Designing a minibinder against a thioredoxin-dependent peroxiredoxin from Micrococcaceae

Target sequence: MGSLIPAVSLPNQFGEPVSLEGIGAARAFVVFYPFAFSRVCTGELAALERMRPTLEASGVSLHGISVDHKHALRAYATEQGIGFDLLADFWPHGEVARAFGCFDEDHGRALRSTFLLAGGEVVDHFSSGIGEPRSGQDYLDAVARLSP

Starting binder: QLSFAERIYKELEEAAKEVGDEDELSLKIKDLFIESFKEDLKNGEKVDEKFAENFTKNFKYHLEFIKEFQ

Co-folded model of the target and the binder:
């Protein structure tokens, strides 16, 4: 059995509250990343936007999570053409990243960790190093492991 | 005394100087933090001392990350 999903809501880039339990009742990737506007993070999110139709066709939504303020995330999403939610784990700083076990206390930011939520549980995860993008194949592999 | 908002703006400016990074991206991030704080005040967000201090803390972490991994 997977881990429980934290009972928390975060604002997206538009200030709309998004319930992690709500999105995790269906199928959702929560994609942690350190900060907006870096080259690696931007490359990863652009790749996810290109993959989004494929993932959504499998019933899996995308949600990015960083410690950025929602106003900064709105500017970021607009500039980069990101159509999926970017959630602000701004206050309390990194609380949700801590709850998932992917917060770097020394540098005050999330790690590059991705969690797959399904059926009310965390059912899969993978990560990369701070300077390395996560592989698109890891997302596809995680979806392939879900029960049909 | 400086208004609460003016104190925060001053702290963000000082944090940028402490990191010593005045390139285009760092200045953009600073402007976004200032606008984020203004937006929270305008929208009636409950801004207490710890919430406000988080703007400065978050900004410093962000600049350090960009400087290291930009």
């Amino acid at each position: 059995m997977g881990s429980l999903i934290p009972a928390v809501s975060l604002p997206n880039q538009f200030g709309e509250p998004v319930s992690l339990e709500g999105i995790g009742a269906a199928r959702a990737f929560v994609v942690f990343y350190p900060f907006a506007f870096s080259r690696v993070c931007t490359g990863e999110l652009a790749a996810l936007e290109r993959m989004r139709p494929t993932l959504e066709a499998s019933g899996v939504s995308l949600h990015g999570i960083s410690v950025d303020h929602k106003h900064a995330l709105r500017a970021y999403a607009t500039e980069q053409g990101i159509g999926f939610d970017l959630l602000a784990d701004f206050w309390p700083h990194g609380e949700v990243a801590r709850a998932f076990g992917c917060f770097d206390e020394d540098h005050g930011r999330a790690l590059r960790s991705t969690f797959l939520l399904a059926g009310g549980e965390v059912v899969d995860h993978f990560s990369s190093g701070i300077g390395e993008p996560r592989s698109g194949q890891d997302y596809l592999d995680a979806v392939a492991r879900l029960s049909p | 005394q400086l208004s609460f908002a003016e104190r925060i703006y001053k702290e963000l400016e000082e944090a940028a100087k402490e990191v010593g990074d005045e390139d285009e991206l760092s200045l953009k991030i600073k402007d976004l933090f200032i606008e984020s704080f203004k937006e929270d005040l305008k929208n009636g967000e409950k801004v207490d001392e710890k919430f406000a201090e988080n703007f400065t803390k978050n900004f410093k972490y962000h600049l350090e990350f960009i400087k290291e991994f930009q």

All structures and binding outcomes here are computed, and none has been checked by experiment.

1. What follows from changing the binder's glutamate 45 to isoleucine? This loop residue grazes the target's Lys70. Prediction: binding is unchanged, so the starting design remains the parent, the best design so far. Ile45 finds no lasting partner, suggesting that the original touch contributes little.

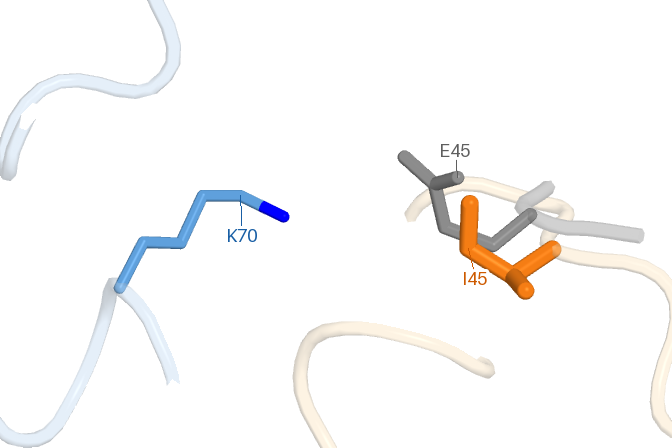
Glutamate 45 to isoleucine near Lys70, with the old side chain gray, the new one orange and the target blue. Here and below, any dashes link polar atoms that lie close in one sampled model; the text goes by what most predictions agree on, which may be fewer bonds.

2. What about lysine 57 to serine, in the binder's helix 3? The lysine rests against the target's His93. Prediction: binding is about the same, and the parent stays. Serine does not reach the histidine, so this contact appears dispensable.

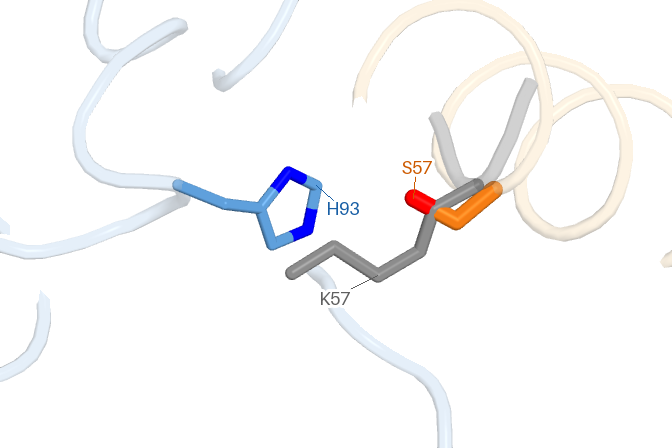
Lysine 57 to serine beside target His93.

3. How does tyrosine 61 to phenylalanine fare? This helix 3 ring meets the target's Phe35, His107 and Gly108. Prediction: binding holds level, and the parent stays. Phenylalanine keeps all these partners, so the ring probably matters more than the hydroxyl.

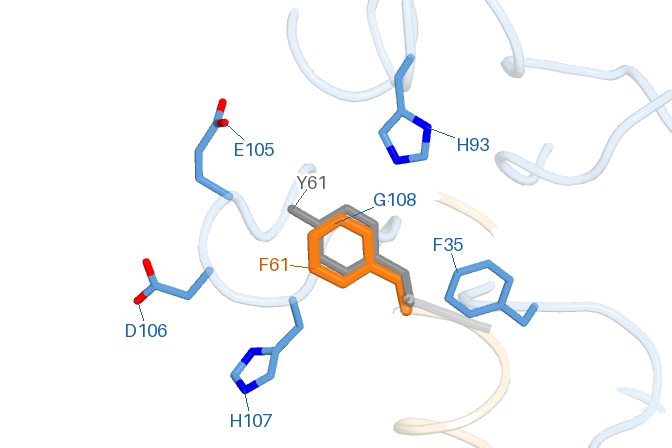
Tyrosine 61 to phenylalanine near target Phe35, His107 and Gly108.

4. What if leucine 25 to asparagine accompanies phenylalanine 65 to leucine? Leu25, in helix 2, brushes the target's Phe37, while Phe65, in helix 3, nestles among its Pro34, Phe35, Ser38, Arg109 and Ile130. Prediction: the pair greatly impairs binding and is dropped. No reliable bound arrangement emerges. Leucine may underfill the ring's broad site, though neither replacement is tested alone.

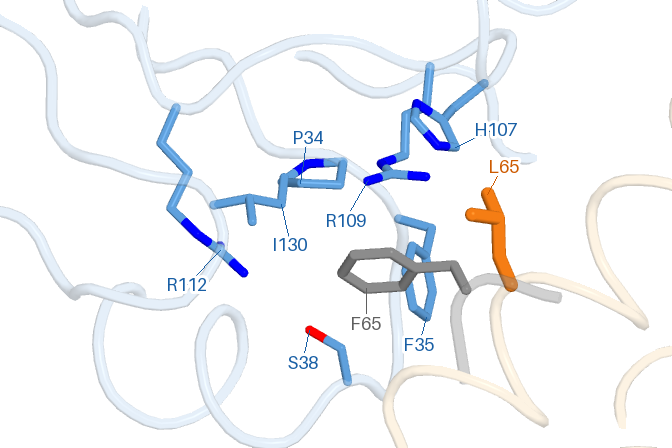
Phenylalanine 65 to leucine among target Pro34, Phe35, Ser38, Arg109 and Ile130.

5. What does asparagine 58 to tyrosine do? From helix 3, the asparagine hydrogen-bonds to the target's Val67 backbone and His93, and touches Phe90. Prediction: a much weaker binder is expected, and the parent stays. Tyr58 only rests against His93, and binder Asn54 loses its hold on target Phe90. The ring seems too bulky for a spot suited to a compact amide.

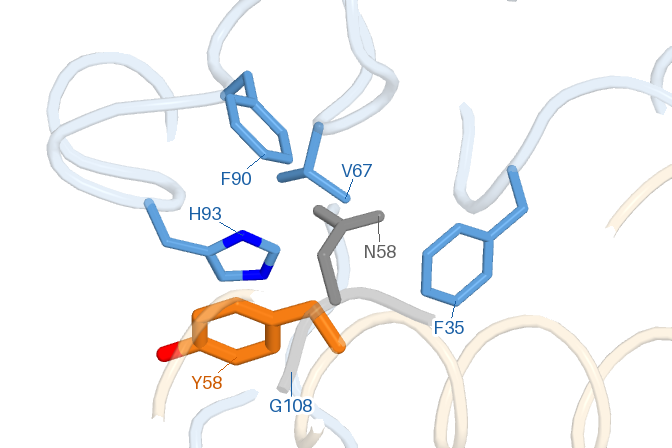
Asparagine 58 to tyrosine near target Val67, Phe90 and His93.

6. What comes of serine 36 to asparagine, in helix 2? The serine lies against the target's His69 and His71, hydrogen-bonding to His69. Prediction: the replacement impairs binding and is set aside. Asn36 touches both histidines without the hydrogen bond. Its short, branched amide may fit awkwardly here.

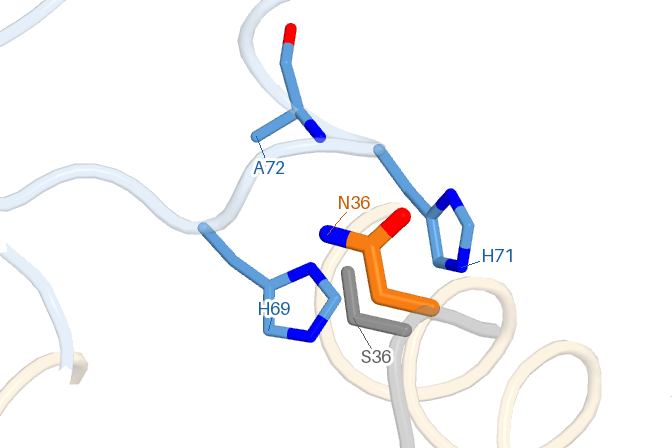
Serine 36 to asparagine beside target His69 and His71.

7. What about phenylalanine 33 to leucine? This helix 2 residue has no lasting contact with the target. Prediction: the replacement improves binding, and this design becomes the parent. Leu33 grazes target His69. Binder Gln70 gains a backbone-to-backbone hydrogen bond with target Arg39, while binder Asn58 loses its bond to target His93. These shifts do not clearly explain the gain; the helices may simply settle better.

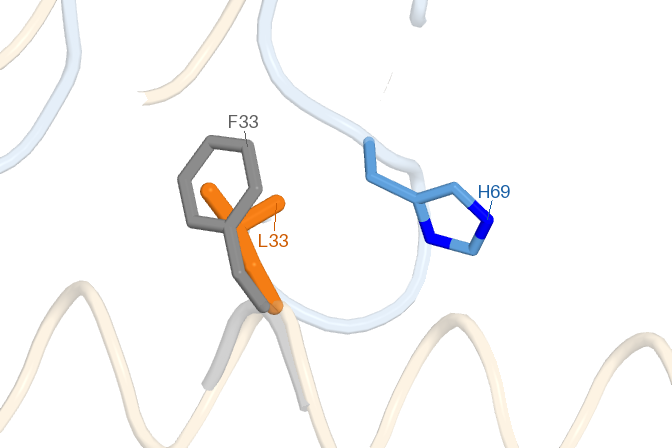
Phenylalanine 33 to leucine near target His69.

8. How does phenylalanine 55 to leucine compare? This helix 3 ring spans the target's His69 and Phe90. Prediction: a weaker binder is expected, so the parent stays. Leu55 keeps only Phe90, suggesting that it takes an aromatic ring to reach both.

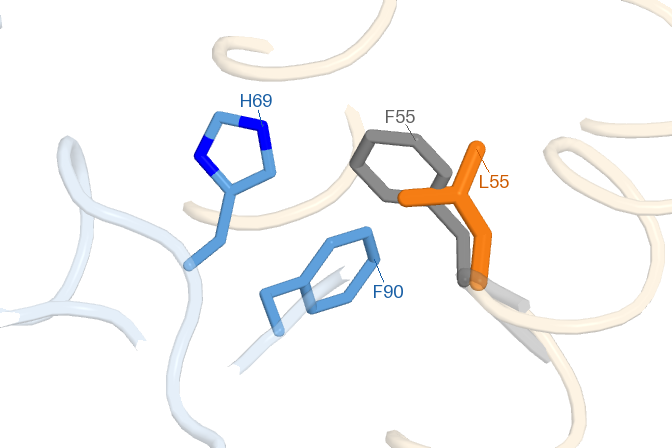
Phenylalanine 55 to leucine by target His69 and Phe90.

9. What happens with phenylalanine 51 to leucine plus asparagine 54 to aspartate, both in helix 3? Both original residues touch the target's Phe90 and Trp91, and Asn54 also hydrogen-bonds to its Phe90 backbone and His93. Prediction: together they severely impair binding and are discarded. Both new residues contact only Trp91, with Asp54 hydrogen-bonding to it. Losing Phe90 is a likely cause, since leucine is smaller and aspartate lacks the amide's hydrogen-bond donor, but their effects cannot be separated.

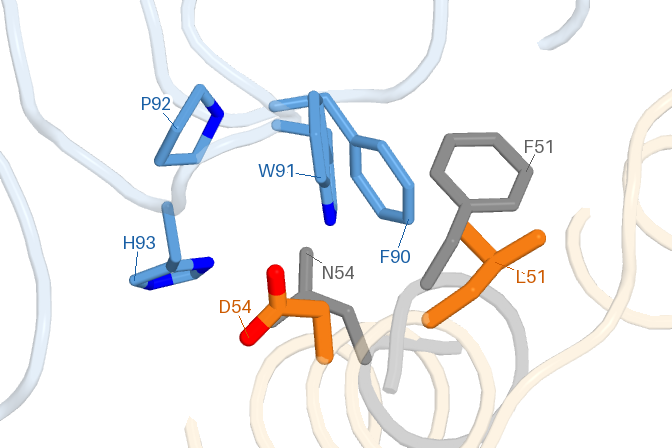
Phenylalanine 51 to leucine and asparagine 54 to aspartate near target Phe90, Trp91 and His93.

10. And asparagine 54 to tryptophan, on its own? The asparagine again starts against the target's Phe90, Trp91 and His93. Prediction: the variant is expected to bind far more weakly, and the parent stays. The model cannot place it with confidence. As with aspartate, the amide's hydrogen bonding is probably missed, and here bulk may add crowding.

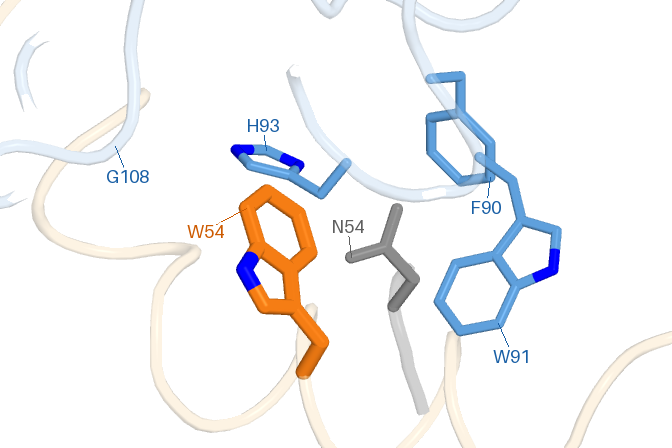
Asparagine 54 to tryptophan, laid onto the parent's pose, near target Phe90, Trp91 and His93.

11. What results from leucine 32 to glutamate with histidine 62 to proline? Leu32, in helix 2, touches the target's Phe37 and Ala75; His62, in helix 3, meets its Phe35 and hydrogen-bonds to its Ala36 backbone. Prediction: binding is greatly impaired, and the parent stays. No dependable complex emerges. Either replacement could be responsible: glutamate puts charge against a nonpolar patch, while proline removes a hydrogen-bond donor and strains the helix.

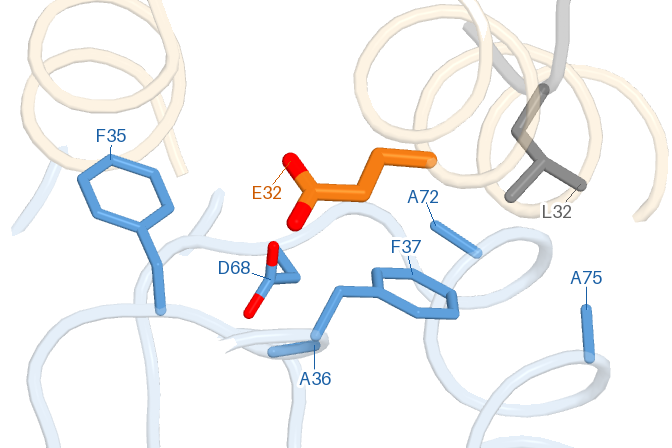
Leucine 32 to glutamate, laid onto the parent's pose, near target Phe37 and Ala75.

12. What about leucine 25 to tyrosine with glutamate 45 to phenylalanine? In this parent, Leu25 rests against the target's Phe37 and Glu45 forms a salt bridge with its Lys70. Prediction: the pair makes a weaker binder and is dropped. Tyr25 only skims Phe37, Phe45 has no steady partner, and helix 3 loses contacts with the target's His69, Phe90 and His93. The added bulk may shift the binder, though which ring matters is unclear.

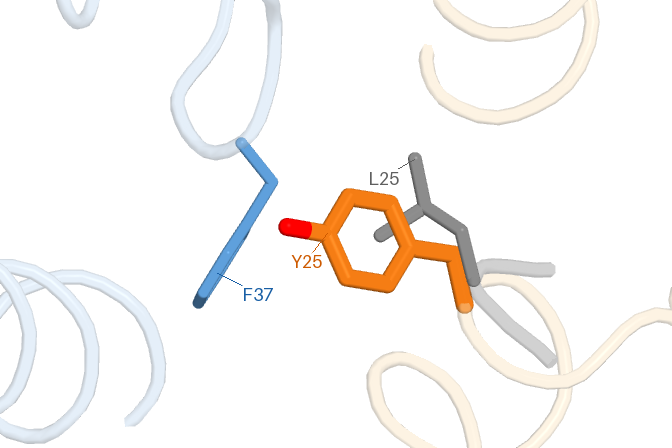
Leucine 25 to tyrosine beside target Phe37.

13. What does glutamate 35 to proline do? This helix 2 residue has no steady target partner. Prediction: it impairs binding, and the parent stays. Pro35 has no partner either, although binder Ser36 gains a hydrogen bond to target His71. The contacts do not explain the loss; proline may distort the helix.

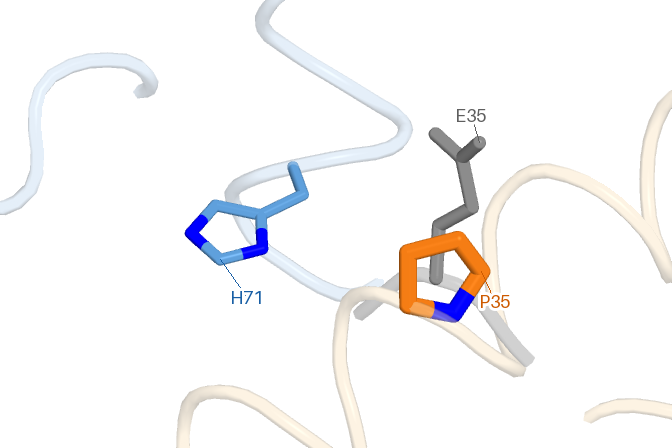
Glutamate 35 to proline near target His71.

14. How does serine 36 to glutamine fare? The serine still touches the target's His69 and His71 and hydrogen-bonds to His69. Prediction: binding is essentially unchanged, and the parent stays. Gln36 keeps both histidines but loses the bond, while nearby polar contacts rearrange, with binder Glu35 now hydrogen-bonding to target His71. Serine's bond thus seems dispensable, and flexible glutamine may adapt where asparagine cannot.

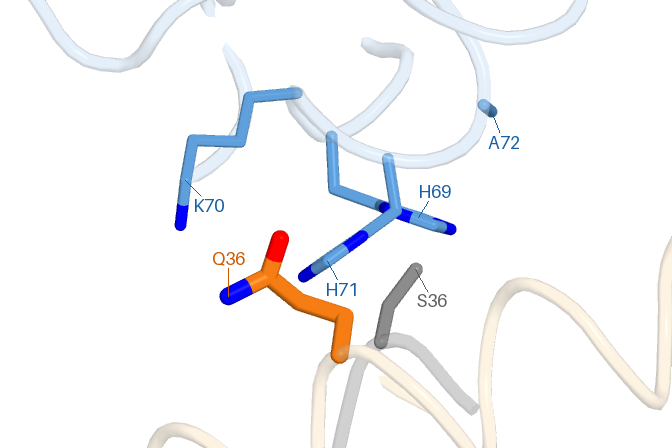
Serine 36 to glutamine near target His69, Lys70 and His71.

15. What if phenylalanine 55 to methionine joins isoleucine 66 to aspartate? In helix 3, Phe55 bridges the target's His69 and Phe90, and Ile66 touches its Ser38. Prediction: a far weaker binder is expected, and the parent stays. Met55, like leucine earlier, misses His69, while Asp66 makes no lasting contact. Both losses may contribute.

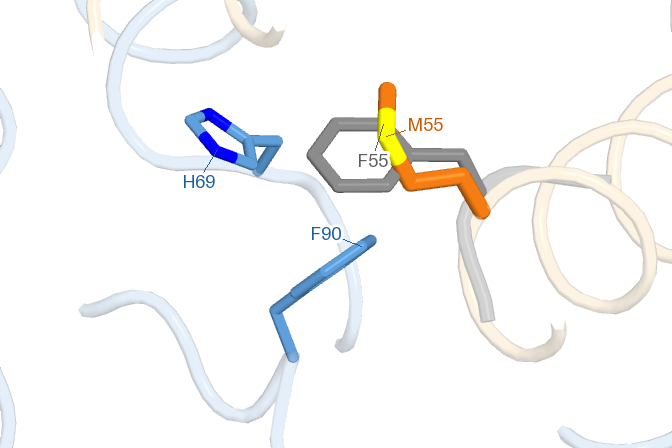
Phenylalanine 55 to methionine by target His69 and Phe90.

16. What follows from leucine 25 to alanine with aspartate 40 to glutamate? In helix 2, Leu25 touches the target's Phe37 and Asp40 hydrogen-bonds to its His69. Prediction: binding stays about level, and the parent is kept. Glu40 preserves the bond, so either acid seems to serve. Ala25 loses Phe37, but binder Ile29 moves against that ring, perhaps compensating.

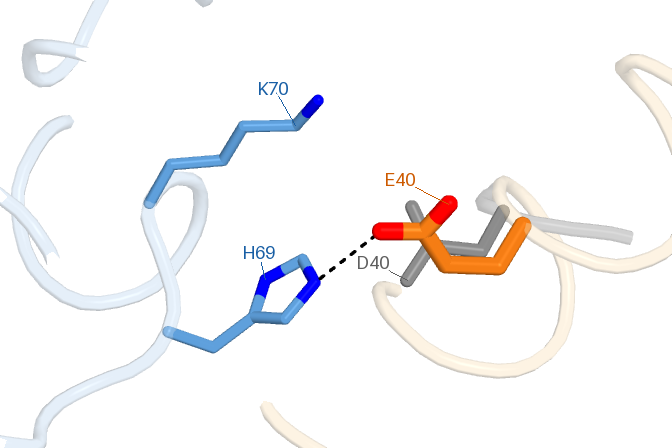
Aspartate 40 to glutamate near target His69 and Lys70.

17. What about serine 36 to alanine with phenylalanine 55 to tyrosine? Ser36 hydrogen-bonds to the target's His69 and touches its His71, while Phe55 spans its His69 and Phe90. Prediction: the pair improves binding, and this design becomes the parent. Ala36 still touches both histidines, and Tyr55 keeps its ring contacts while adding a hydrogen bond to His69. Binder Leu32 and Glu35 also engage target His71. The tyrosine hydroxyl may take over serine's role while helix-friendly alanine fits closely, but neither can be credited alone.

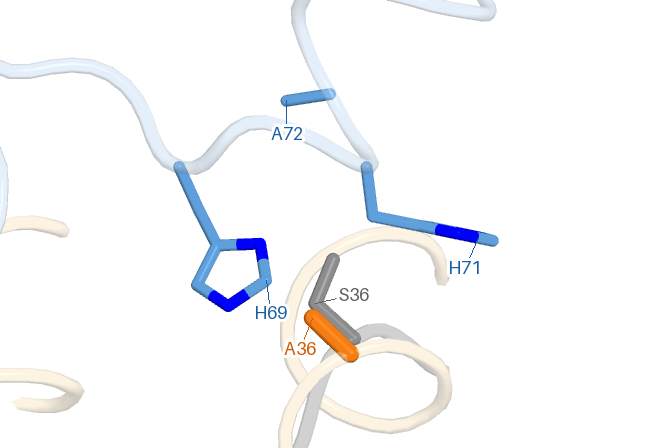
Serine 36 to alanine beside target His69, His71 and Ala72.

18. What does isoleucine 29 to phenylalanine do? This helix 2 residue lightly touches the target's Phe37. Prediction: it greatly impairs binding, and the parent stays. Phe29 presses against target Phe37 and Ala72, but the binder's Lys28, His62 and Ile66 lose their respective contacts with the target's Phe37, Asp68 and Ser38. The larger ring probably wedges its neighbors out of place.

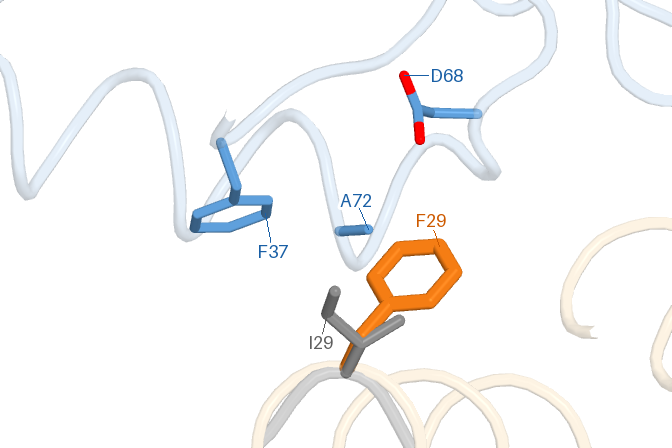
Isoleucine 29 to phenylalanine near target Phe37, Asp68 and Ala72.

The best design comes from round 17 and carries phenylalanine 33 to leucine, serine 36 to alanine and phenylalanine 55 to tyrosine. It is expected to be a much stronger binder than the starting design.

Final binder: QLSFAERIYKELEEAAKEVGDEDELSLKIKDLLIEAFKEDLKNGEKVDEKFAENYTKNFKYHLEFIKEFQ

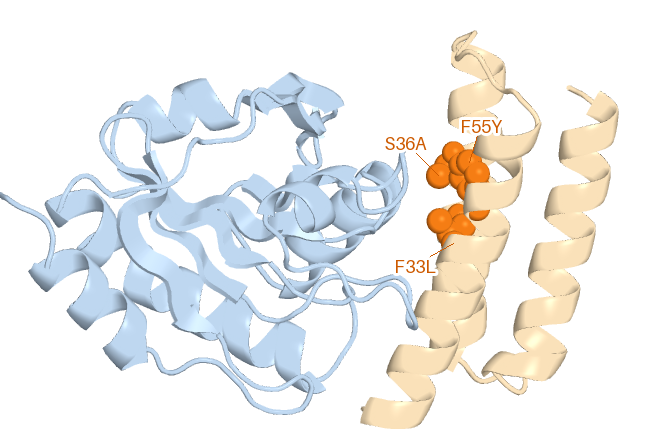
The final complex, with the target pale blue, the binder pale orange and side chains that differ from the start as orange spheres.

For this target, the predictions favor compact amides at binder positions 54 and 58, hydrogen-bonding to the target's Phe90 and Val67 backbones. They favor an aromatic ring at 55 spanning target His69 and Phe90, best as tyrosine paired with alanine at 36, along with leucine at 33 and an acid at 40 facing His69. Either tyrosine or phenylalanine serves at 61. The binder's Leu32, Phe51, His62, Phe65 and Ile66 also carry the modelled interface and look worth keeping, though each is replaced only as part of a pair. Positions 45 and 57 appear more forgiving. The predictions argue against bulky rings at 29, 54 and 58, asparagine at 36, non-aromatic side chains at 55, and proline within the contacting helices.